# Fitting a minibinder to a pyridoxamine 5'-phosphate oxidase domain protein

This site asks a binder to handle two kinds of chemistry at once. Leucine, methionine and phenylalanine side chains offer a greasy surface, while serines, aspartates and exposed backbone lie close by and need polar partners if water is pushed away. The target is a pyridoxamine 5'-phosphate oxidase N-terminal domain-containing protein from Piscirickettsiaceae, and the binder is a helical protein of 71 residues. None of these binders has been made or assayed; all structures and binding effects are predictions.

Target sequence: MNQSKPLQSIAKEFHAFMDGFESVILATQNKKMEPEPSYAPVLRQGRHFYVFVSELSAHTFNLMESEPAGMLFIEPEGEANHLFARKRATLKASSRHVPRTDDDWEKILDRMETKFGDIITMLRKLEDFHLFELTPRSAGYVRGFAQAYRIEGEHLDEVTHLREGGHGQSRMKAS

Starting binder: MTPEEIERESEAIIALIREAVKDDPEAAKMFEKLLAAGAPEGFLSLGLSLGVPLDEETKARIRRLARAILN

This is the structural model for those sequences.
Amino acid sequence: MNQSKPLQSIAKEFHAFMDGFESVILATQNKKMEPEPSYAPVLRQGRHFYVFVSELSAHTFNLMESEPAGMLFIEPEGEANHLFARKRATLKASSRHVPRTDDDWEKILDRMETKFGDIITMLRKLEDFHLFELTPRSAGYVRGFAQAYRIEGEHLDEVTHLREGGHGQSRMKAS
Amino acid sequence: MTPEEIERESEAIIALIREAVKDDPEAAKMFEKLLAAGAPEGFLSLGLSLGVPLDEETKARIRRLARAILN
């Protein structure tokens, strides 16, 4: 009956897990609806994630043109206790281009400089670099075998344990 | 592009950008820092910036190299 206490601790763990990463793996799609995996250095501010990426990279145009963007934080293979149950956070996010005229552009880039250093100082002078705000709508969090959670809410703090009995059972319907 | 072709083209493009910015101390300093940081998005983007005197053929080469190593 007191399931909320363990679930609130899961939400804290989920956020701490993501905060341990300096980059995010992205799943975007191009105009032909083809998936394009990639990665980018990432800054988290509140409920938003920010990437600062060049027009030389394909994901920049995908982030301008389509939603949703997928985001993945996954523990490295060398640190995984179980390769078939690697710890990971999977997010579905909307993408917003933040133009250089936006009031927040300078503030976010200043914070990126704090996190990543002088490289951001140089990159922000290049006009073909674009800032994107990724706002998660939902997340999945796996912390181990049979320990999968759905995380929702504006602040990603509404946790539901996905049922343990789903393993080994098909969810596909016959047509 | 093969890995050998990428290496040769990278060296050639780096040399062309370095020469193009040599008389602009701010751009030259920025280029060398981006190169030392291993930031090809950055130093290739600098080569395409307004005010860097590269011809359109070289700019096309930069874009082709970028497709090969960033995408």
């Amino acid at each position: 009956m007191n399931q909320s206490k363990p679930l609130q601790s899961i939400a804290k763990e989920f956020h701490a897990f993501m905060d341990g990463f300096e980059s995010v793996i992205l799943a975007t799609q191009n105009k032909k609806m083809e998936p394009e995996p990639s990665y980018a250095p990432v800054l988290r501010q509140g409920r938003h994630f920010y990437v600062f990426v060049s027009e030389l990279s394909a994901h920049t145009f995908n982030l301008m043109e389509s939603e949703p963007a997928g985001m993945l934080f996954i523990e490295p293979e060398g640190e995984a206790n179980h390769l078939f149950a690697r710890k990971r956070a999977t997010l579905k996010a909307s993408s917003r281009h933040v133009p250089r005229t936006d009031d927040d552009w300078e503030k976010i880039l200043d914070r990126m400089e704090t996190k990543f250093g002088d490289i951001i100082t140089m990159l922000r002078k290049l006009e073909d670099f674009h800032l994107f705000e990724l706002t998660p709508r939902s997340a999945g969090y796996v912390r181990g075998f049979a320990q999968a959670y759905r995380i929702e809410g504006e602040h990603l703090d509404e946790v539901t344990h996905l049922r343990e009995g789903g393993h080994g059972q098909s969810r596909m319907k016959a047509s | 592009m093969t890995p050998e072709e990428i290496e040769r083209e990278s060296e050639a493009i780096i040399a062309l950008i370095r020469e193009a910015v040599k008389d602009d101390p701010e751009a030259a300093k920025m280029f060398e820092k981006l190169l030392a940081a291993g930031a090809p998005e950055g130093f290739l983007s600098l080569g395409l910036s307004l005010g860097v005197p590269l011809d359109e053929e070289t700019k096309a080469r930069i874009r082709r190299l970028a497709r090969a190593i960033l995408n």

In helix 2 of the binder, M30, K33 and L34 gather around target M122, and K33 forms a salt bridge with target D118. In helix 3, E41 hydrogen-bonds to target S57 and the backbone of S54, and S45 bonds to target D128. A66 and L70 of helix 4 rest on target L56, followed by the terminal N71.

Each mutant is compared with the parent sequence, meaning the best design so far. Mutations always refer to the binder.

## 1. E41T, L48I and N71Q

Predicted affinity falls sharply with E41T, L48I and N71Q, and the model cannot place the binder reliably. In the parent, E41 reaches target S54, S57 and F129, L48 grazes target L56, and N71 bonds to the backbone of target L56 and A58. Threonine is shorter than glutamate and uncharged, so it may miss those serines, but any of the mutations could contribute.

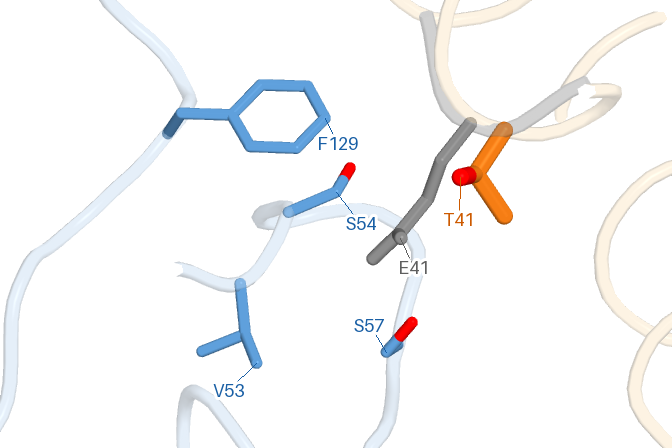
E41T beside target V53, S54, S57 and F129, with the old side chain in gray, the new one in orange and the target's residues in blue. Here and below, any dashes link polar atoms that lie close in one sampled model; the text counts only contacts that most of the models share.

## 2. N71I

N71I leaves predicted affinity about the same. The terminal asparagine's hydrogen bonds to target L56 and A58 disappear, and isoleucine leans on target S38 instead. Either the new contact compensates, or bonds at a chain end, where fraying is common, are worth little. The parent is kept.

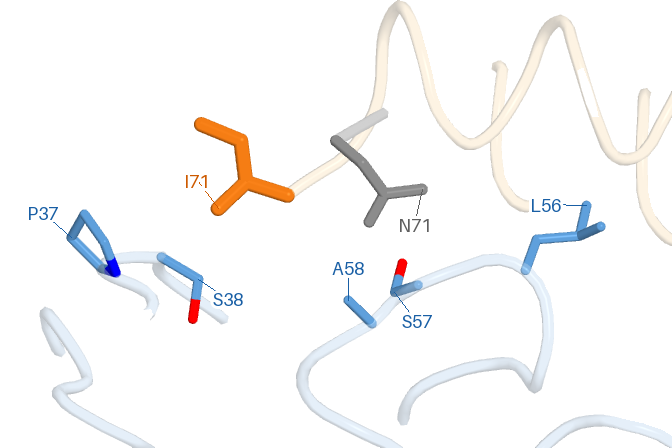
N71I with target P37, S38, L56, S57 and A58.

## 3. M30R, A39I and E41D

Together, M30R, A39I and E41D are computed to be strongly unfavorable, leaving no dependable model of the complex. Arginine brings charge to where M30 meets the nonpolar target M122 and L126, and isoleucine enlarges a loop residue near target I119. Aspartate keeps the charge of E41 but is a carbon shorter, which may leave it short of the target's serines. These effects cannot be separated here.

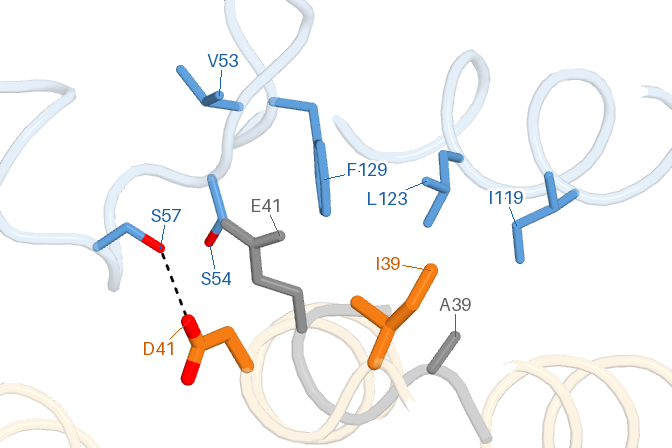
E41D and A39I with target S54, S57, I119, L123 and F129.

## 4. M30F, A39S and E41L

Combining M30F, A39S and E41L brings a large fall in predicted affinity, with no trustworthy placement. Phenylalanine keeps position 30 nonpolar but is more rigid than methionine against target M122, and serine adds polarity near target I119. Leucine cannot make the side-chain hydrogen bonds of E41, a plausible cost that this combination does not isolate.

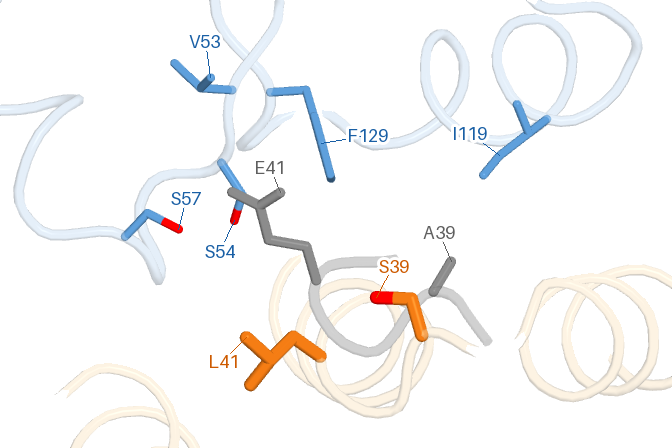
E41L and A39S, laid onto the parent's pose, with target S54, S57, I119 and F129.

## 5. A39L

With A39L, predicted affinity is essentially unchanged. Alanine in this loop only brushes target I119, whereas leucine settles against both I119 and L123. Meanwhile binder E41 loses its bond to the backbone of target S54, and binder S45 gains a bond to that serine. The gains and the loss may cancel, so the extra contact earns nothing and the parent stays.

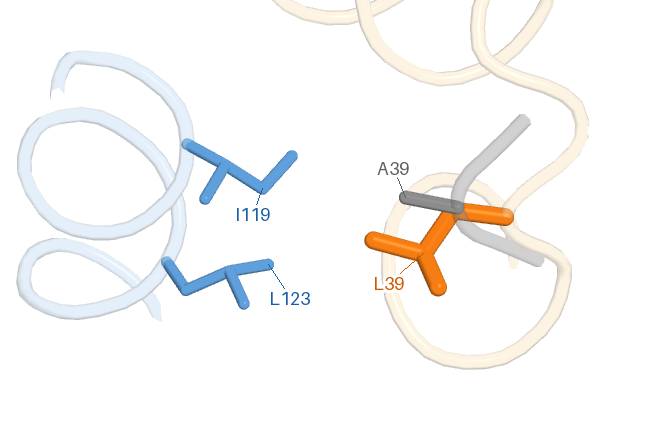
A39L with target I119 and L123.

## 6. E41H

E41H on its own is computed to be very unfavorable, and the binder's position becomes uncertain. Here the loss belongs to a single position. Glutamate lies against target F129 and S54 while bonding to S57 and the S54 backbone. Histidine can form hydrogen bonds too, but its ring probably cannot reproduce the reach and geometry of a flexible, charged carboxylate.

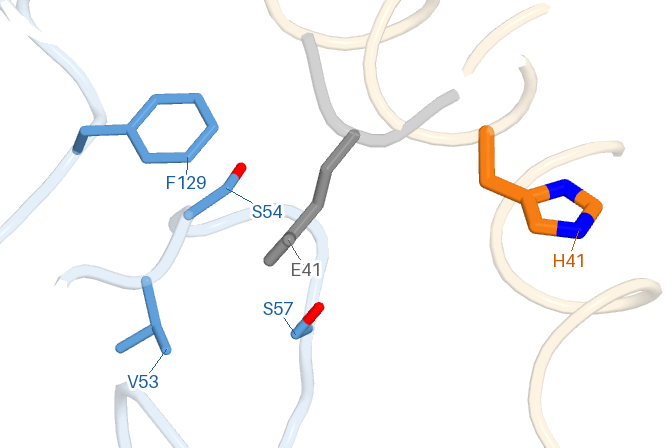
E41H, laid onto the parent's pose, with target V53, S54, S57 and F129.

## 7. L46R

Predicted affinity drops steeply for L46R, which yields no reliable bound structure. L46, in helix 3, makes only glancing contact with target L126, so that contact alone hardly explains the loss. A long, charged side chain may be costly in these nonpolar surroundings, or it may disturb the binder's own packing.

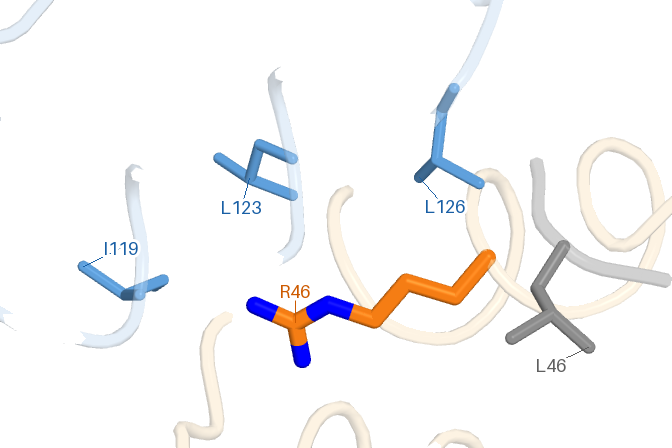
L46R, laid onto the parent's pose, with target I119, L123 and L126.

## 8. A39S, G42V and L70M

The mutant carrying A39S, G42V and L70M is computed to be highly unfavorable and cannot be docked with confidence. G42 of helix 3 sits just off target L123, L126 and F129, and having no side chain may be what lets it come so close. Valine could crowd that gap. The serine near target I119 and the methionine replacing L70 at target L56 may share the blame.

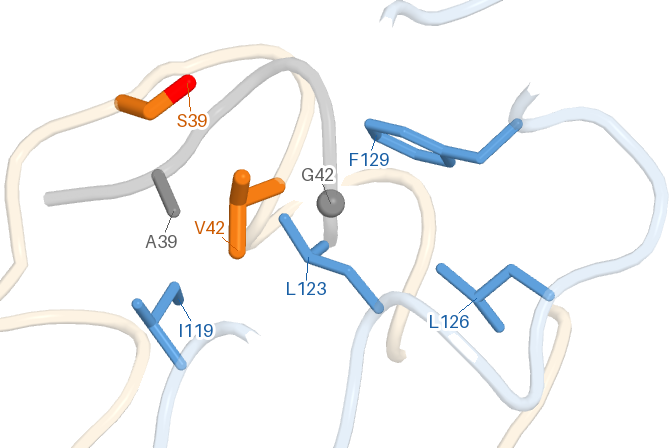
G42V and A39S with target I119, L123, L126 and F129.

## 9. K33L, L34I and G42P

K33L, L34I and G42P together make predicted affinity fall a long way, and no binding mode is convincing. Leucine at 33 cannot form the salt bridge to target D118, and isoleucine at 34 changes the shape offered to target M122. Proline adds bulk at 42 and constrains the backbone. Position 42 is again a suspect, though not one tested alone.

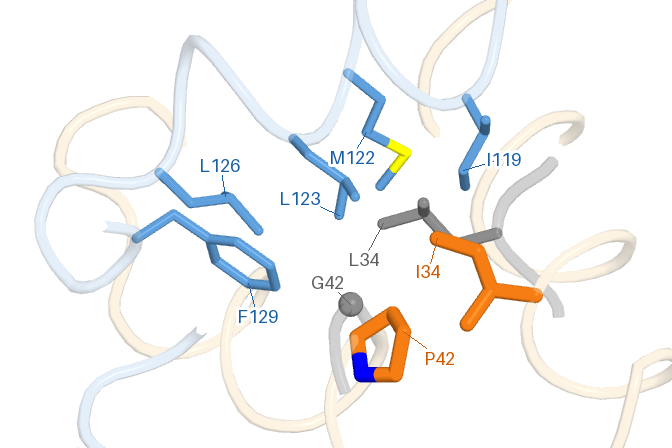
L34I and G42P with target I119, M122, L123, L126 and F129.

## 10. M30N, E41H and A66F

A steep fall in predicted affinity follows M30N, E41H and A66F, with the complex left in doubt. Asparagine shortens the side chain facing target M122 and L126 and makes it polar, while phenylalanine puts a large ring where A66 meets target L56. E41H alone does comparable damage in mutant 6, so we learn little about the other mutations.

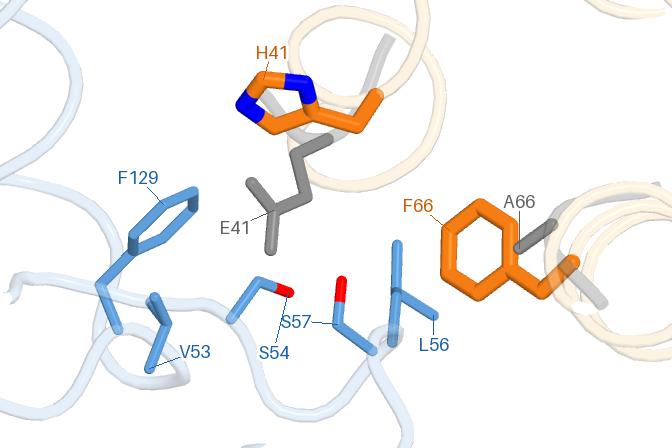
E41H and A66F, laid onto the parent's pose, with target S54, L56, S57 and F129.

## 11. E41S, S45V and L48M

The helix 3 mutations E41S, S45V and L48M are computed to be strongly unfavorable, and the model finds no secure fit. Serine probably lacks the reach of E41, and valine has no hydroxyl to continue the S45 bond to target D128. Methionine alters a light contact with target L56. Weakening the helix's polar attachments together is a likely explanation.

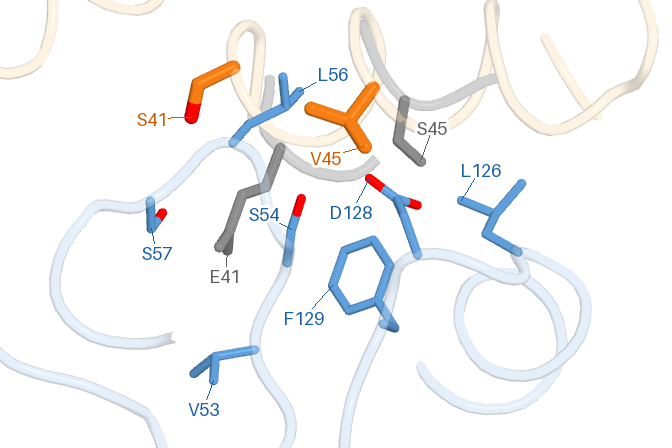
E41S and S45V, laid onto the parent's pose, with target S54, S57, D128 and F129.

## 12. A27L

Predicted affinity rises with A27L. Neither alanine nor leucine at this helix 2 position makes steady contact with the target, and the salt bridge from binder K33 to target D118 is lost, so the contacts do not explain the gain. The larger side chain may help the binder hold its own shape. A27L is carried forward into the parent sequence.

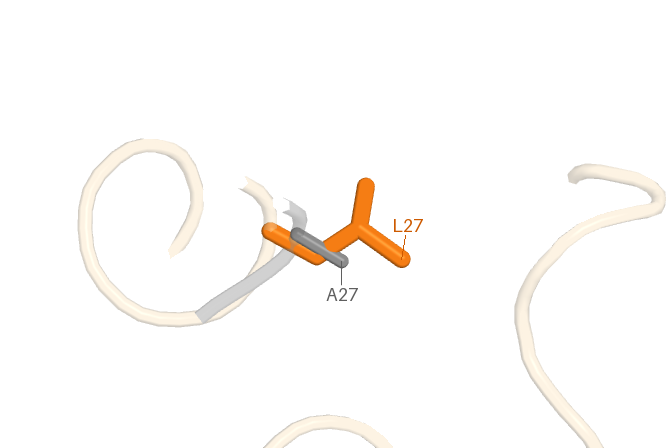
A27L, with no target residue close enough to be drawn.

## 13. M30I, E41D and A66E

On the new parent, M30I, E41D and A66E are computed to be very unfavorable, giving no credible complex. Isoleucine is shorter and more branched than the methionine covering target M122 and L126, and glutamate at 66 points a charge toward target L56. As in mutant 3, aspartate at 41 accompanies a large loss, hinting that charge needs the right length behind it.

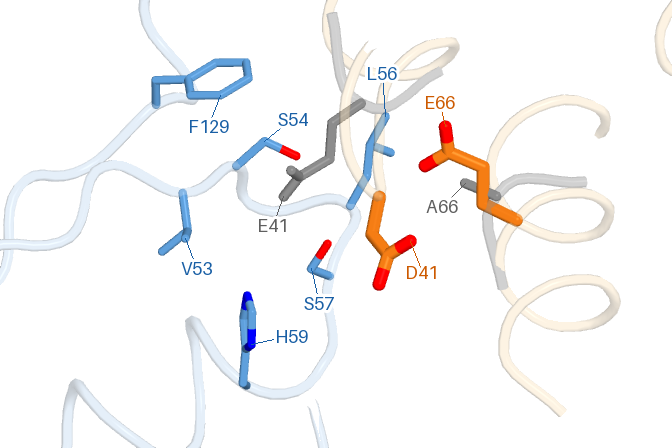
E41D and A66E, laid onto the parent's pose, with target S54, L56, S57, H59 and F129.

## 14. E41L

E41L alone makes predicted affinity fall sharply, and the placement is again unreliable. Leucine could in principle rest against target F129, but it offers no hydrogen-bonding group to target S54 or S57. Taken with E41H, this suggests that the position needs both the shape and the polar tip of glutamate.

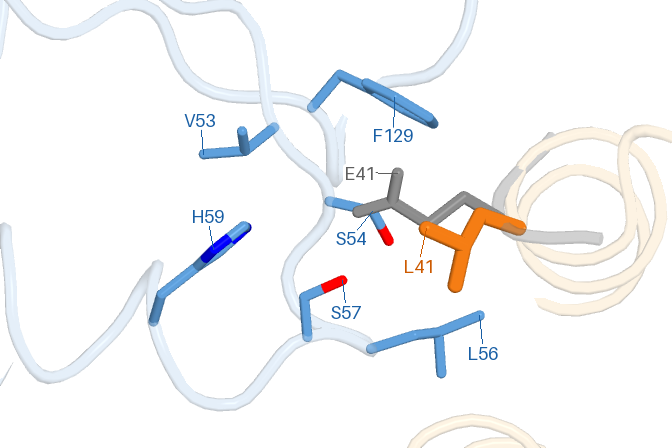
E41L with target V53, S54, L56, S57, H59 and F129.

## 15. P40L, L46F and L50G

P40L, L46F and L50G are computed to be unfavorable as a set. Phenylalanine at 46 makes fuller contact with target L126 than leucine does, and positions 40 and 50 have no steady target contact before or after. The cause may therefore lie within the binder: proline often suits the start of a helix, as at 40, and glycine could loosen the loop at 50.

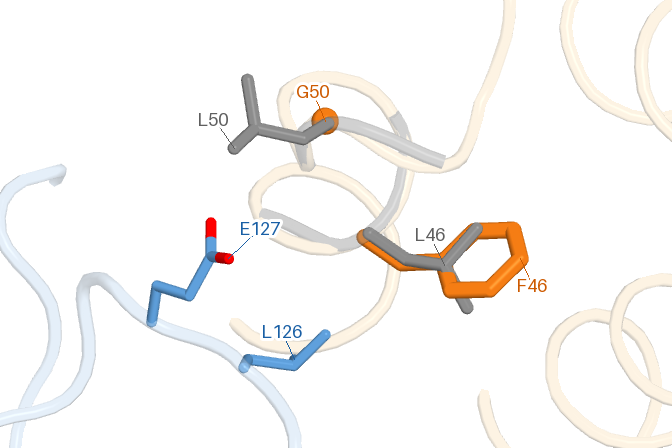
L46F and L50G with target L126 and E127.

## 16. M30I, L44F and L46A

For M30I, L44F and L46A, the fall in predicted affinity is large, and no bound arrangement is well supported. All three stay nonpolar but change shape. Isoleucine reshapes the contact with target M122 and L126, phenylalanine adds bulk where L44 skims target L56, and alanine withdraws from target L126. Hydrophobicity alone appears insufficient, though the responsible position is unknown.

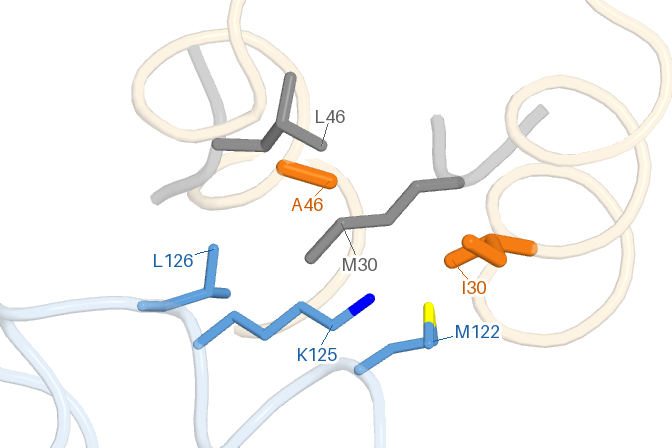
M30I and L46A with target M122, K125 and L126.

## 17. L46F, L48I and L50A

L46F, L48I and L50A are computed to be favorable. Phenylalanine turns a slight touch on target L126 into firm contact, isoleucine keeps the contact that L48 has with target L56 in this parent, and position 50 stays clear of the target. The ring is a plausible contributor, but it also appears in the unfavorable mutant 15, so credit goes to the combination. All three mutations join the parent sequence.

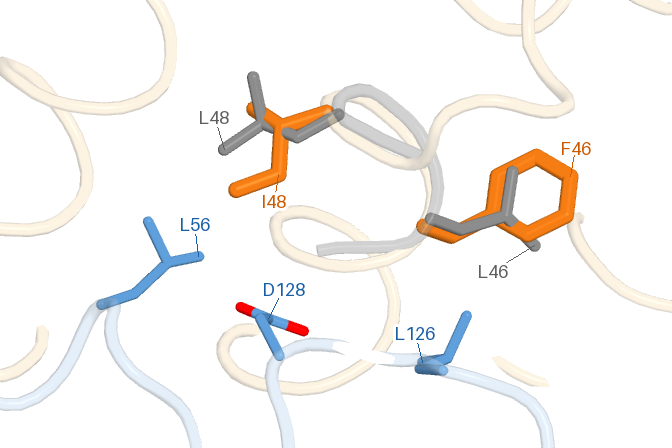
L48I and L46F with target L56, L126 and D128.

## 18. M30L, E41R and A66V

Predicted affinity falls heavily with M30L, E41R and A66V, and the model cannot settle on a complex. Leucine shortens a side chain that now spans target M122, K125 and L126, and valine adds bulk against target L56. Arginine reverses the charge at 41 and offers hydrogen-bond donors in place of acceptors, which probably suits the target's serine loop poorly. The parent is retained.

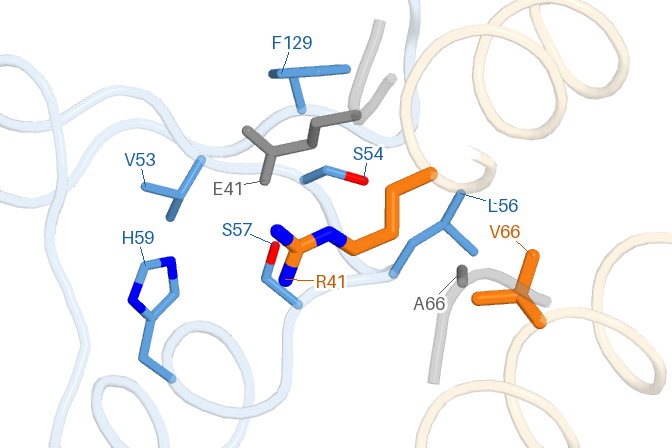
E41R and A66V, laid onto the parent's pose, with target S54, L56, S57, H59 and F129.

## What this target wants from a binder

The best design is mutant 17, which carries A27L, L46F, L48I and L50A. Its predicted affinity is far above that of the starting binder, and its interface is modelled with confidence.

Final binder: MTPEEIERESEAIIALIREAVKDDPELAKMFEKLLAAGAPEGFLSFGISAGVPLDEETKARIRRLARAILN

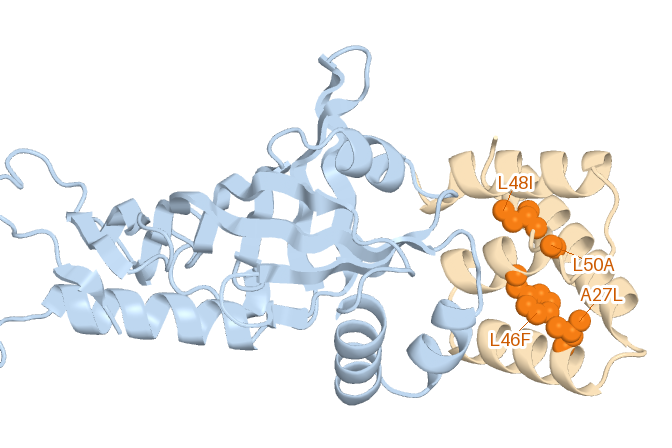
The final complex, with the target in pale blue, the binder in pale orange and the side chains that differ from the start as orange spheres.

The predictions most clearly favor glutamate at binder position 41, bonding to target S54 and S57 and lying against F129. Every mutant that replaces it fares far worse, although only histidine and leucine are tested alone. Nearby, the small hydroxyl side chain of S45 bonds to target D128 and also touches F129.

Around these polar contacts, the predictions favor well-fitted nonpolar side chains. Binder M30 and L34 cover target M122, M30 and F46 meet target L126, and I48, A66 and L70 surround target L56. Leucine at 27 helps without steady target contact. The K33 salt bridge to target D118 is present in the final model but seems dispensable, since mutant 12 improves without it. Positions 39 and 71 tolerate leucine and isoleucine respectively, with no clear gain.

The predictions argue most directly against replacing E41 or putting arginine at 46. On the weaker evidence of combined mutations, they also favor keeping methionine at 30, glycine at 42 and alanine at 66, and avoiding leucine at 40 together with glycine at 50.